# Side-chain changes in a minibinder against a TorF family putative porin

A site made largely of β-strands poses a particular chemical problem: aromatic, aliphatic and polar side chains lie side by side, and a partner must bury some without stranding others. The target here was a TorF family putative porin from Idiomarina, possibly one domain of it. The binder had 63 residues, forming a long N-terminal loop and a helical body.

Target: MHLKAINIALFAGFLISGTAQASWDLTATATSDYLFNGVTQTDGDPALQFIANKNFDSGWYAGGFASNVDFGDDTWLELDAFGGRYWQINDEIGVELGALYYSYYGDGSDINYGETTAAVDISDFRFQLWYAWDYAGSDAKHLVAAVSYQVYSDGKNGVNVGFNQSRSLDSEDFQWDTRDHYNHAWIAYDRNWQQWNFMVSYNHTTLSSDWGGGNTLAANVTYTF

Starting binder: KNRYSRHASFSDEETTDEEIEKAVIILLELYKATDDPKIKVLFAIAIAFLLIGNEKVYEKLFG

Backbone model:
């Protein structure tokens, strides 16, 4: 095991604001294709992913994410830290503010970057924005705007649809396939059984498959410990 | 990729030390069972996620 990978994992754990008595919830996911806003992070290959998260009674939360990645170079591991606060305003409306930091390991490339985010839940709709000041280490400001809607849920089965646009605000520093933006639309079915969740999604992007986009069917199996 | 969760936690109460211990044991067995060093690192990270802030479980298993 590489000493840098071990040290980084321990350091990232200390950045998560936990007391000695903090409890973590953990999920593990095996996915056929790690899609990030519809774009593969594994060159169409499977990924093993972990999310750890803690919610506090105040509405604060903090957590981490880990996954393998494949960008066509020696980079192979993504390790993220995130945190924020959620407010339930009334039965229909919730508000969330948060931040996330993405870090990547394997070849020493400095593509690490942070985002801030704001979201509003209104009934079965969720609207969310993400802002990056140095998208993927490119010096470009970047914005993602998303909407999703829960079409169906009976506690066991769910159907959700969504749309998001990713947009560079500094096209001289970063572009999506010669444009400043691309769009992603998706539909997902999921089913719960005990600690297991099974999900299949269909994803469409206005990015070509040469850029990691196109049309992708992904399947996920998630276990909650 | 919505790593922020307004409520991604599945815990309705504080996760017990026993539940964390069981999860760590399962992840250790998966770690031992795989030959792929990159997958071993992922399991090790998951174990580290569970042990941060859970010193009693760490001491019981590794102290």
């Amino acid at each position: 095991m590489h000493l840098k990978a071990i040290n980084i994992a321990l350091f990232a754990g200390f950045l998560i604001s936990g007391t000695a008595q903090a409890s973590w919830d953990l999920t593990a996911t095996a996915t056929s294709d790690y899609l990030f806003n519809g774009v593969t992070q594994t060159d169409g290959d499977p990924a093993l992913q972990f999310i750890a998260n803690k919610n506090f009674d105040s509405g604060w939360y903090a957590g981490g994410f880990a996954s393998n990645v494949d960008f066509g170079d020696d980079t192979w591991l993504e390790l993220d830290a995130f945190g924020g606060r959620y407010w339930q305003i009334n039965d229909e409306i919730g508000v969330e503010l948060g931040a996330l930091y993405y870090s990547y390991y394997g070849d020493g490339s400095d593509i690490n970057y942070g985002e801030t985010t704001a979201a509003v839940d209104i009934s079965d709709f969720r609207f969310q924005l993400w802002y990056a000041w140095d998208y993927a280490g490119s010096d470009a400001k970047h914005l993602v705007a998303a909407v999703s809607y829960q079409v169906y849920s009976d506690g066991k089965n769910g159907v959700n649809v969504g749309f998001n646009q990713s947009r560079s605000l500094d096209s001289e520093d970063f572009q999506w396939d010669t444009r400043d933006h691309y769009n992603h639309a998706w539909i997902a079915y999921d089913r719960n059984w005990q600690q297991w969740n099974f999900m299949v999604s269909y994803n469409h992007t206005t990015l070509s498959s040469d850029w990691g986009g196109g049309n992708t069917l992904a399947a996920n199996v998630t276990y909650t410990f | 990729k919505n790593r922020y969760s307004r409520h991604a936690s599945f815990s309705d109460e504080e996760t017990t030390d026993e539940e964390i211990e069981k999860a760590v044991i399962i992840l250790l067995e998966l770690y031992k069972a795989t030959d792929d060093p990159k997958i071993k690192v992922l399991f090790a990270i998951a174990i580290a996620f569970l042990l941060i802030g859970n010193e009693k479980v760490y001491e019981k298993l590794f102290g």

All structures and effects on binding came from prediction, so they are presumably reasonable estimates but were never measured.

## I39S

The binder's I39, in helix 2, only grazed the target's L48. Taken alone, I39S was predicted to bind less tightly than the running best, then the starting design, and was dropped. Serine made no steady contact, and the binder shifted, gaining contacts with the target's Q194 while helix 1 lost its packing on the target's F225. Isoleucine may have helped seat the helices.

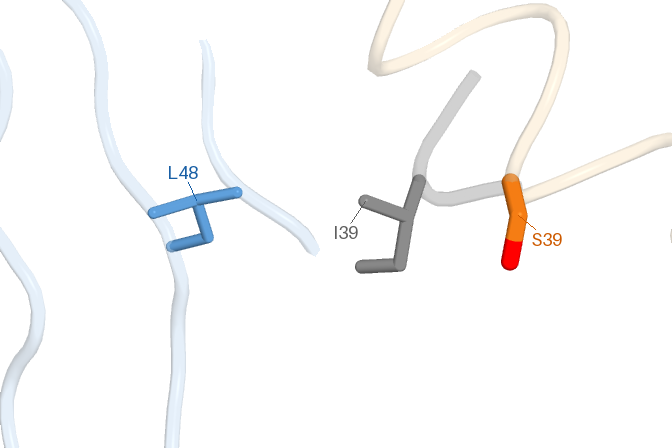
I39S beside the target's L48, with the old side chain gray, the new one orange and target residues blue. Dashes in these pictures mark polar contacts in a single prediction; a bond that most other predictions lack is treated as absent in the text.

## S9Q

The binder's loop residue S9 had no steady contact with the target. When S9Q was applied, predicted binding strengthened, and this design became the running best. The pose shifted, and the backbone of Q9 hydrogen-bonded to the target's N53 and N55. Glutamine probably helped indirectly, by altering how the loop lay.

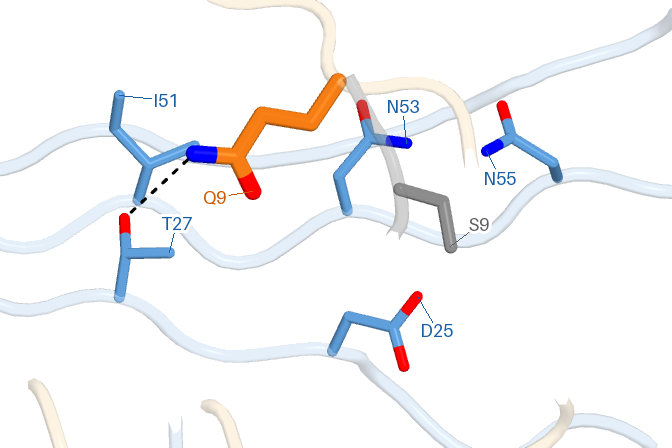
S9Q near the target's I51, N53 and N55.

## Y4R+L42E+F49M

The backbone of the binder's Y4 hydrogen-bonded to the target's R126. In helix 2, L42 packed against the target's L48, F50, A66 and S67, and F49 against its A52, G64, F65, A66 and L79. The variant was expected to bind far worse and was discarded. No reliable pose emerged. Burying a carboxylate at position 42 was a plausible cost, though the changes could not be separated.

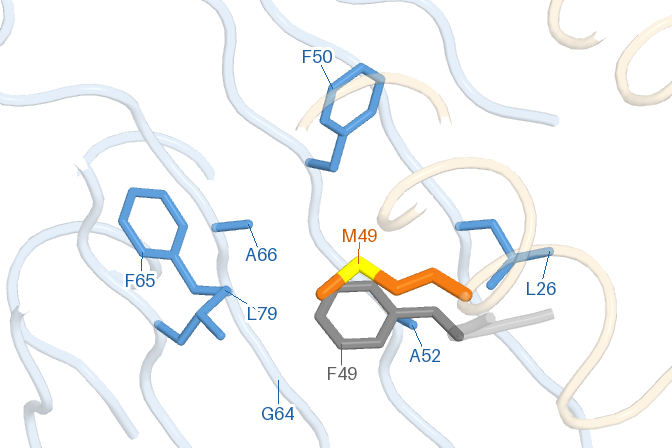
F49M near the target's A52, G64, F65, A66 and L79.

## A46S+F49L

The binder's A46 rested on the target's F50, a helical turn from where F49 lay over the target's A52 and G64. Introduced together, A46S+F49L greatly impaired predicted binding and were rejected. The binder could not be placed with confidence. A hydroxyl in a nonpolar contact, the loss of a broad ring, or both may have been responsible.

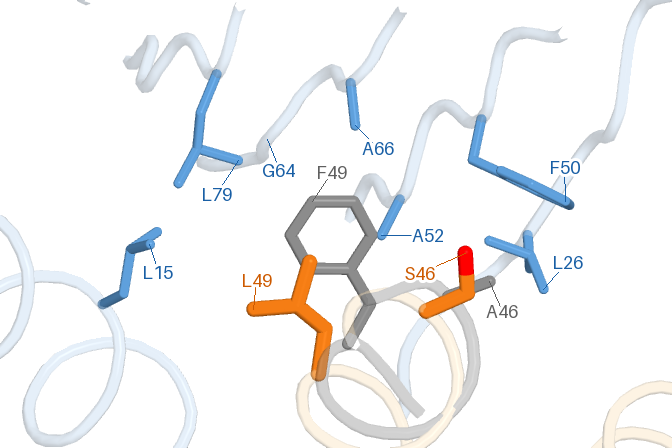
F49L and A46S laid onto the earlier pose, near the target's F50, A52, G64 and L79.

## E14P+F43L

The binder's loop residue E14 brushed the target's K54, while F43 in helix 2 leaned on the target's L48 and F50. This variant was predicted to bind much less tightly than the running best, which stood. In a shifted pose, P14 and T15 packed on the target's S23 and W24 respectively, but L43 scarcely reached F50. Poorer helix packing or a constrained loop could have explained the loss.

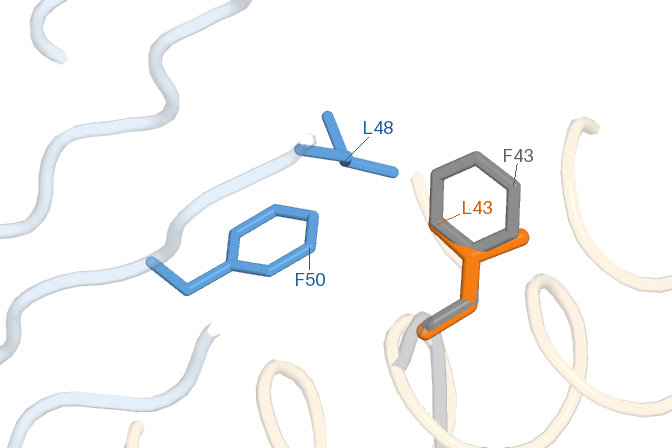
F43L beside the target's L48 and F50.

## R6I+L27P

The binder's R6 packed on the target's F36, L100, Y102 and W130, hydrogen-bonded to N37 and Y102, and formed a salt bridge with E115. In helix 1, the binder's L27 touched the target's F50 and F225. With R6I+L27P applied, modelled binding weakened sharply, and neither was kept. No dependable pose was found. Proline may have disrupted helix 1, although the loss of arginine was not tested separately.

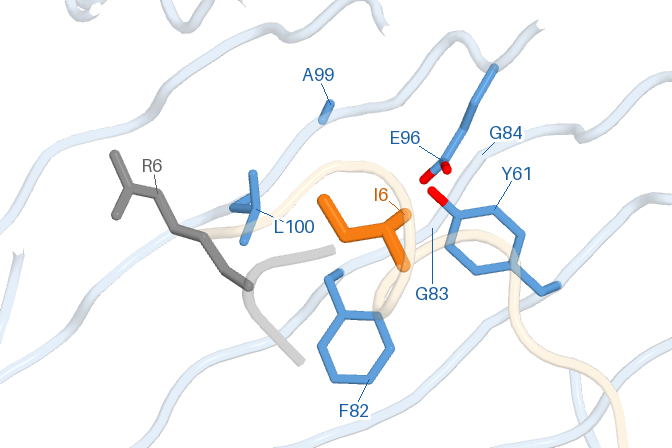
R6I laid onto the earlier pose, near the target's Y61, F82, E96 and L100.

## I39S with Q9 present

In the running best, the binder's I39 packed against the target's L48. This time I39S was expected to bind far worse, and it was again dropped. Serine held no steady contact, and as the pose moved, the binder's L27 left the target's F50 and F225, although T15 reached F225. Both designs suggested that a nonpolar side chain here supported packing elsewhere.

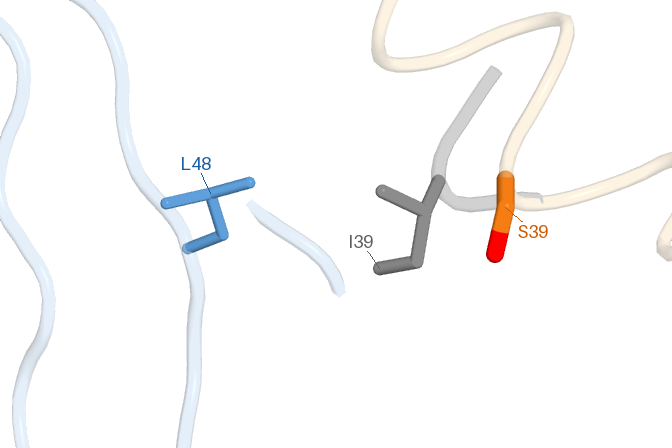
I39S next to the target's L48.

## R3N+L42V

The binder's R3 packed on and hydrogen-bonded to the target's Y86, while L42 sat between the target's L48, F50, A66 and S67. In this binder, R3N+L42V severely impaired predicted binding and were set aside. The pose was left uncertain. Both replacements were shorter, and either might have fallen short of its partners.

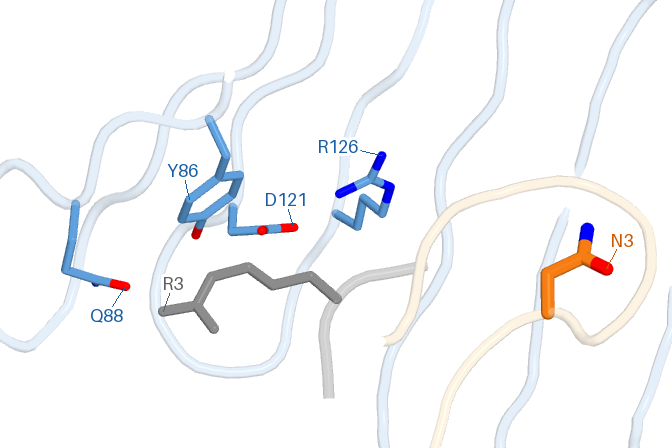
R3N laid onto the earlier pose, near the target's Y86, D121 and R126.

## R6P+Q9P

The binder's R6 engaged the aromatic and polar cluster around the target's Y102 and E115, and the Q9 backbone bonded to the target's N53 and N55. The variant was predicted to bind about as tightly as the running best and did not replace it. The pose shifted: P6 packed on the target's Y61, P9 had no steady partner, and the binder's K1 reached the target's F36. The loop apparently had an alternative arrangement that did without R6.

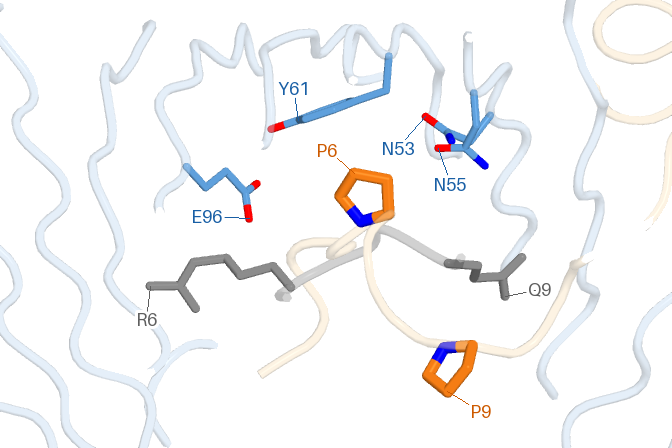
R6P and Q9P near the target's N53, N55 and Y61, with the old binder laid onto the new pose.

## L42I

The binder's L42 nestled against the target's L48, F50, A66 and S67. When L42I was applied, computed binding weakened greatly, so leucine stayed. No trustworthy pose remained. Because isoleucine matches leucine in size and is similarly hydrophobic, this single change pointed to shape: branching at the β-carbon probably fitted the site or the helix poorly.

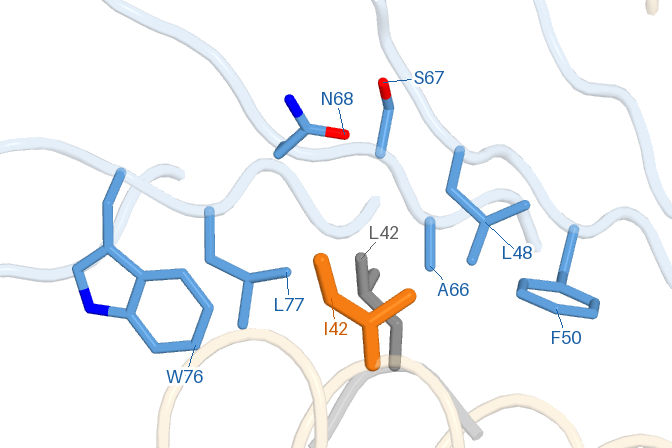
L42I among the target's L48, F50, A66 and S67.

## K1M+Q9Y+V41K

The binder's K1 made glancing contact with the target's S123, the Q9 backbone bonded to the target's N53 and N55, and V41 in helix 2 rested on the target's W76. The combination was expected to bind far worse and was not retained. It yielded no credible pose. Lysine may have suited the tryptophan contact poorly, but either loop change could also have contributed.

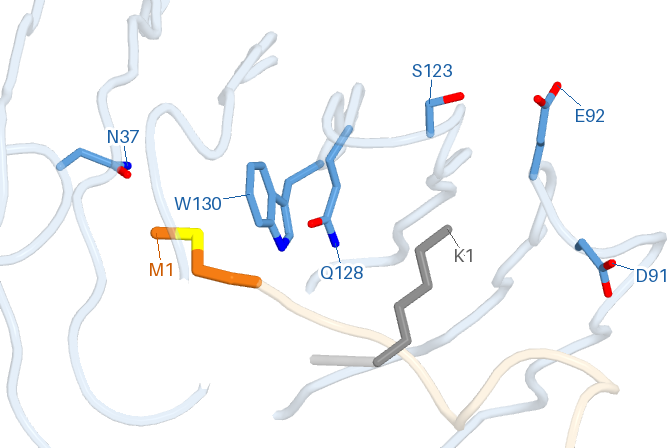
K1M laid onto the earlier pose, near the target's S123, Q128 and W130.

## F10Y+T15H

The binder's F10 packed on the target's N55, Y61 and Y86, and T15 hydrogen-bonded with the target's S23, W24 and D25. Introducing F10Y+T15H had little effect on predicted binding, and the running best stood. Y10 only skimmed N55, H15 packed on and bonded to D25, and the binder's F49 gained the target's L26 and F50. Gains and losses may have cancelled.

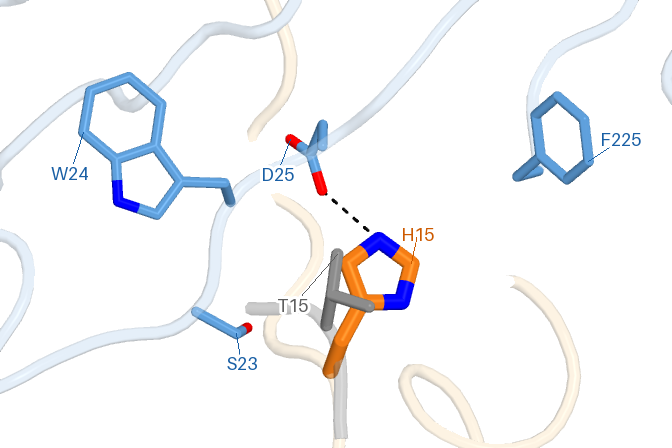
T15H near the target's S23, W24 and D25.

## R6P+A23K+F43V

The binder's R6 still occupied the cluster around the target's Y102, A23 in helix 1 touched the target's F225, and F43 lay on the target's L48 and F50. This variant was predicted to bind more tightly and became the running best. In a shifted pose, P6 packed on Y61 of the target, K23 added a hydrogen bond to the F225 backbone while keeping the packing, and V43 retained F50. The binder's H7 also gained the target's Y86 and D121. Lysine's reach plausibly helped, but no change could be credited alone.

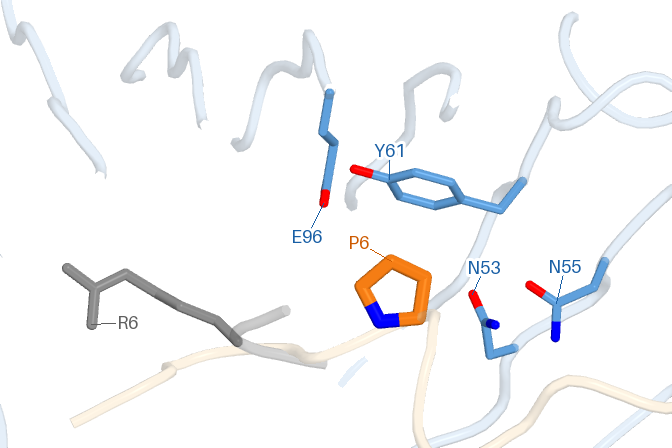
R6P near the target's Y61 and E96, with the old binder laid onto the new pose.

## P6I+E14A+L42W

The binder's P6 packed on the target's Y61, E14 lightly touched the target's Q21 and A22, and L42 filled its site beside the target's F50. With these changes applied, modelled binding weakened greatly, and all were rejected. The binder adopted a different pose, in which I6 had no steady contact, A14 grazed the target's Q195, and W42 lost L48 but reached N68 and L77. Tryptophan's bulk may have displaced the helix, though losing proline could also have mattered.

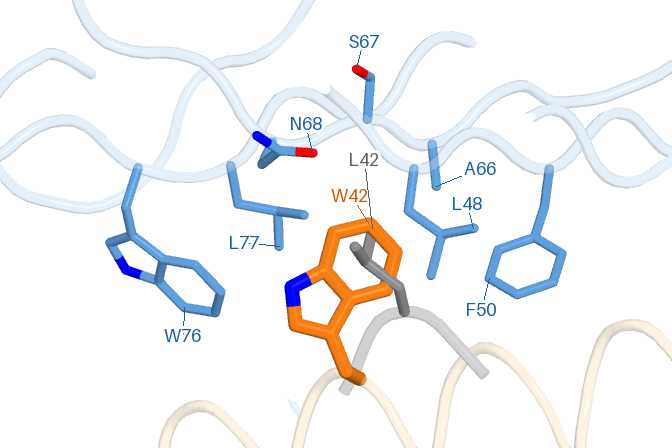
L42W near the target's L48, F50, N68 and L77.

## N2L+K23R

The binder's N2 hardly met the target's R126 and Q128, while K23 packed on the target's F225 and bonded to its backbone. The variant was expected to bind better and was kept. L2 packed on the target's I51, F65 and F82, and R23 bonded to the backbones of both W24 and F225. The binder's K1 gained a salt bridge with the target's E78, while R3, Y4 and H7 each lost a contact. Covering a nonpolar patch and bridging two backbone sites both offered plausible, inseparable explanations.

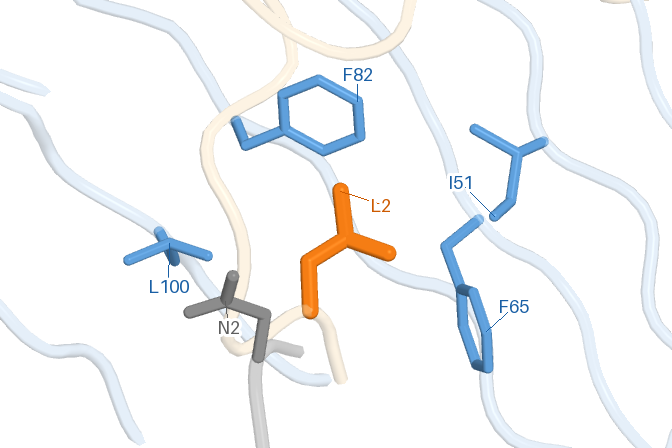
N2L near the target's I51, F65 and F82, with the old binder laid onto the new pose.

## The resulting design and its interface

This last design was the overall best. It carried N2L, R6P, S9Q, A23R and F43V, had a confidently modelled interface, and was predicted to bind far better than the start.

Final binder: KLRYSPHAQFSDEETTDEEIEKRVIILLELYKATDDPKIKVLVAIAIAFLLIGNEKVYEKLFG

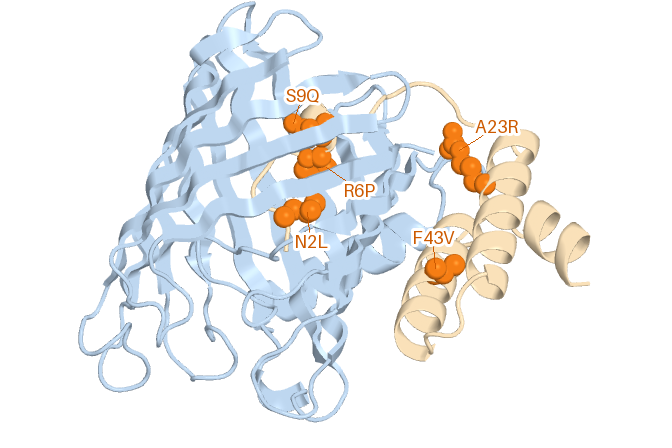
The whole final complex, with the target pale blue, the binder pale orange and the side chains that differ from the start as orange spheres.

The predictions favored a nonpolar face on the binder's helix 2: leucine specifically at 42 beside the target's F50, isoleucine at 39 against L48, and valine tolerated at 43. The binder's V41, A46 and F49, along with L27 in helix 1, completed this surface, although they were only changed in combinations. At 23, the favored designs had a long basic side chain that reached the target's backbone at F225.

In the binder's loop, the predictions favored glutamine at 9 and, in combination with other changes, leucine at 2 over the target's I51, F65 and F82 and proline at 6 against Y61. The binder's K1 and R3 paired with the target's E78 and E115. The predictions argued most directly against serine at 39 and isoleucine at 42, and more tentatively against other replacements at 42, smaller residues at 49, charged or polar groups on the packing face, and proline within helix 1.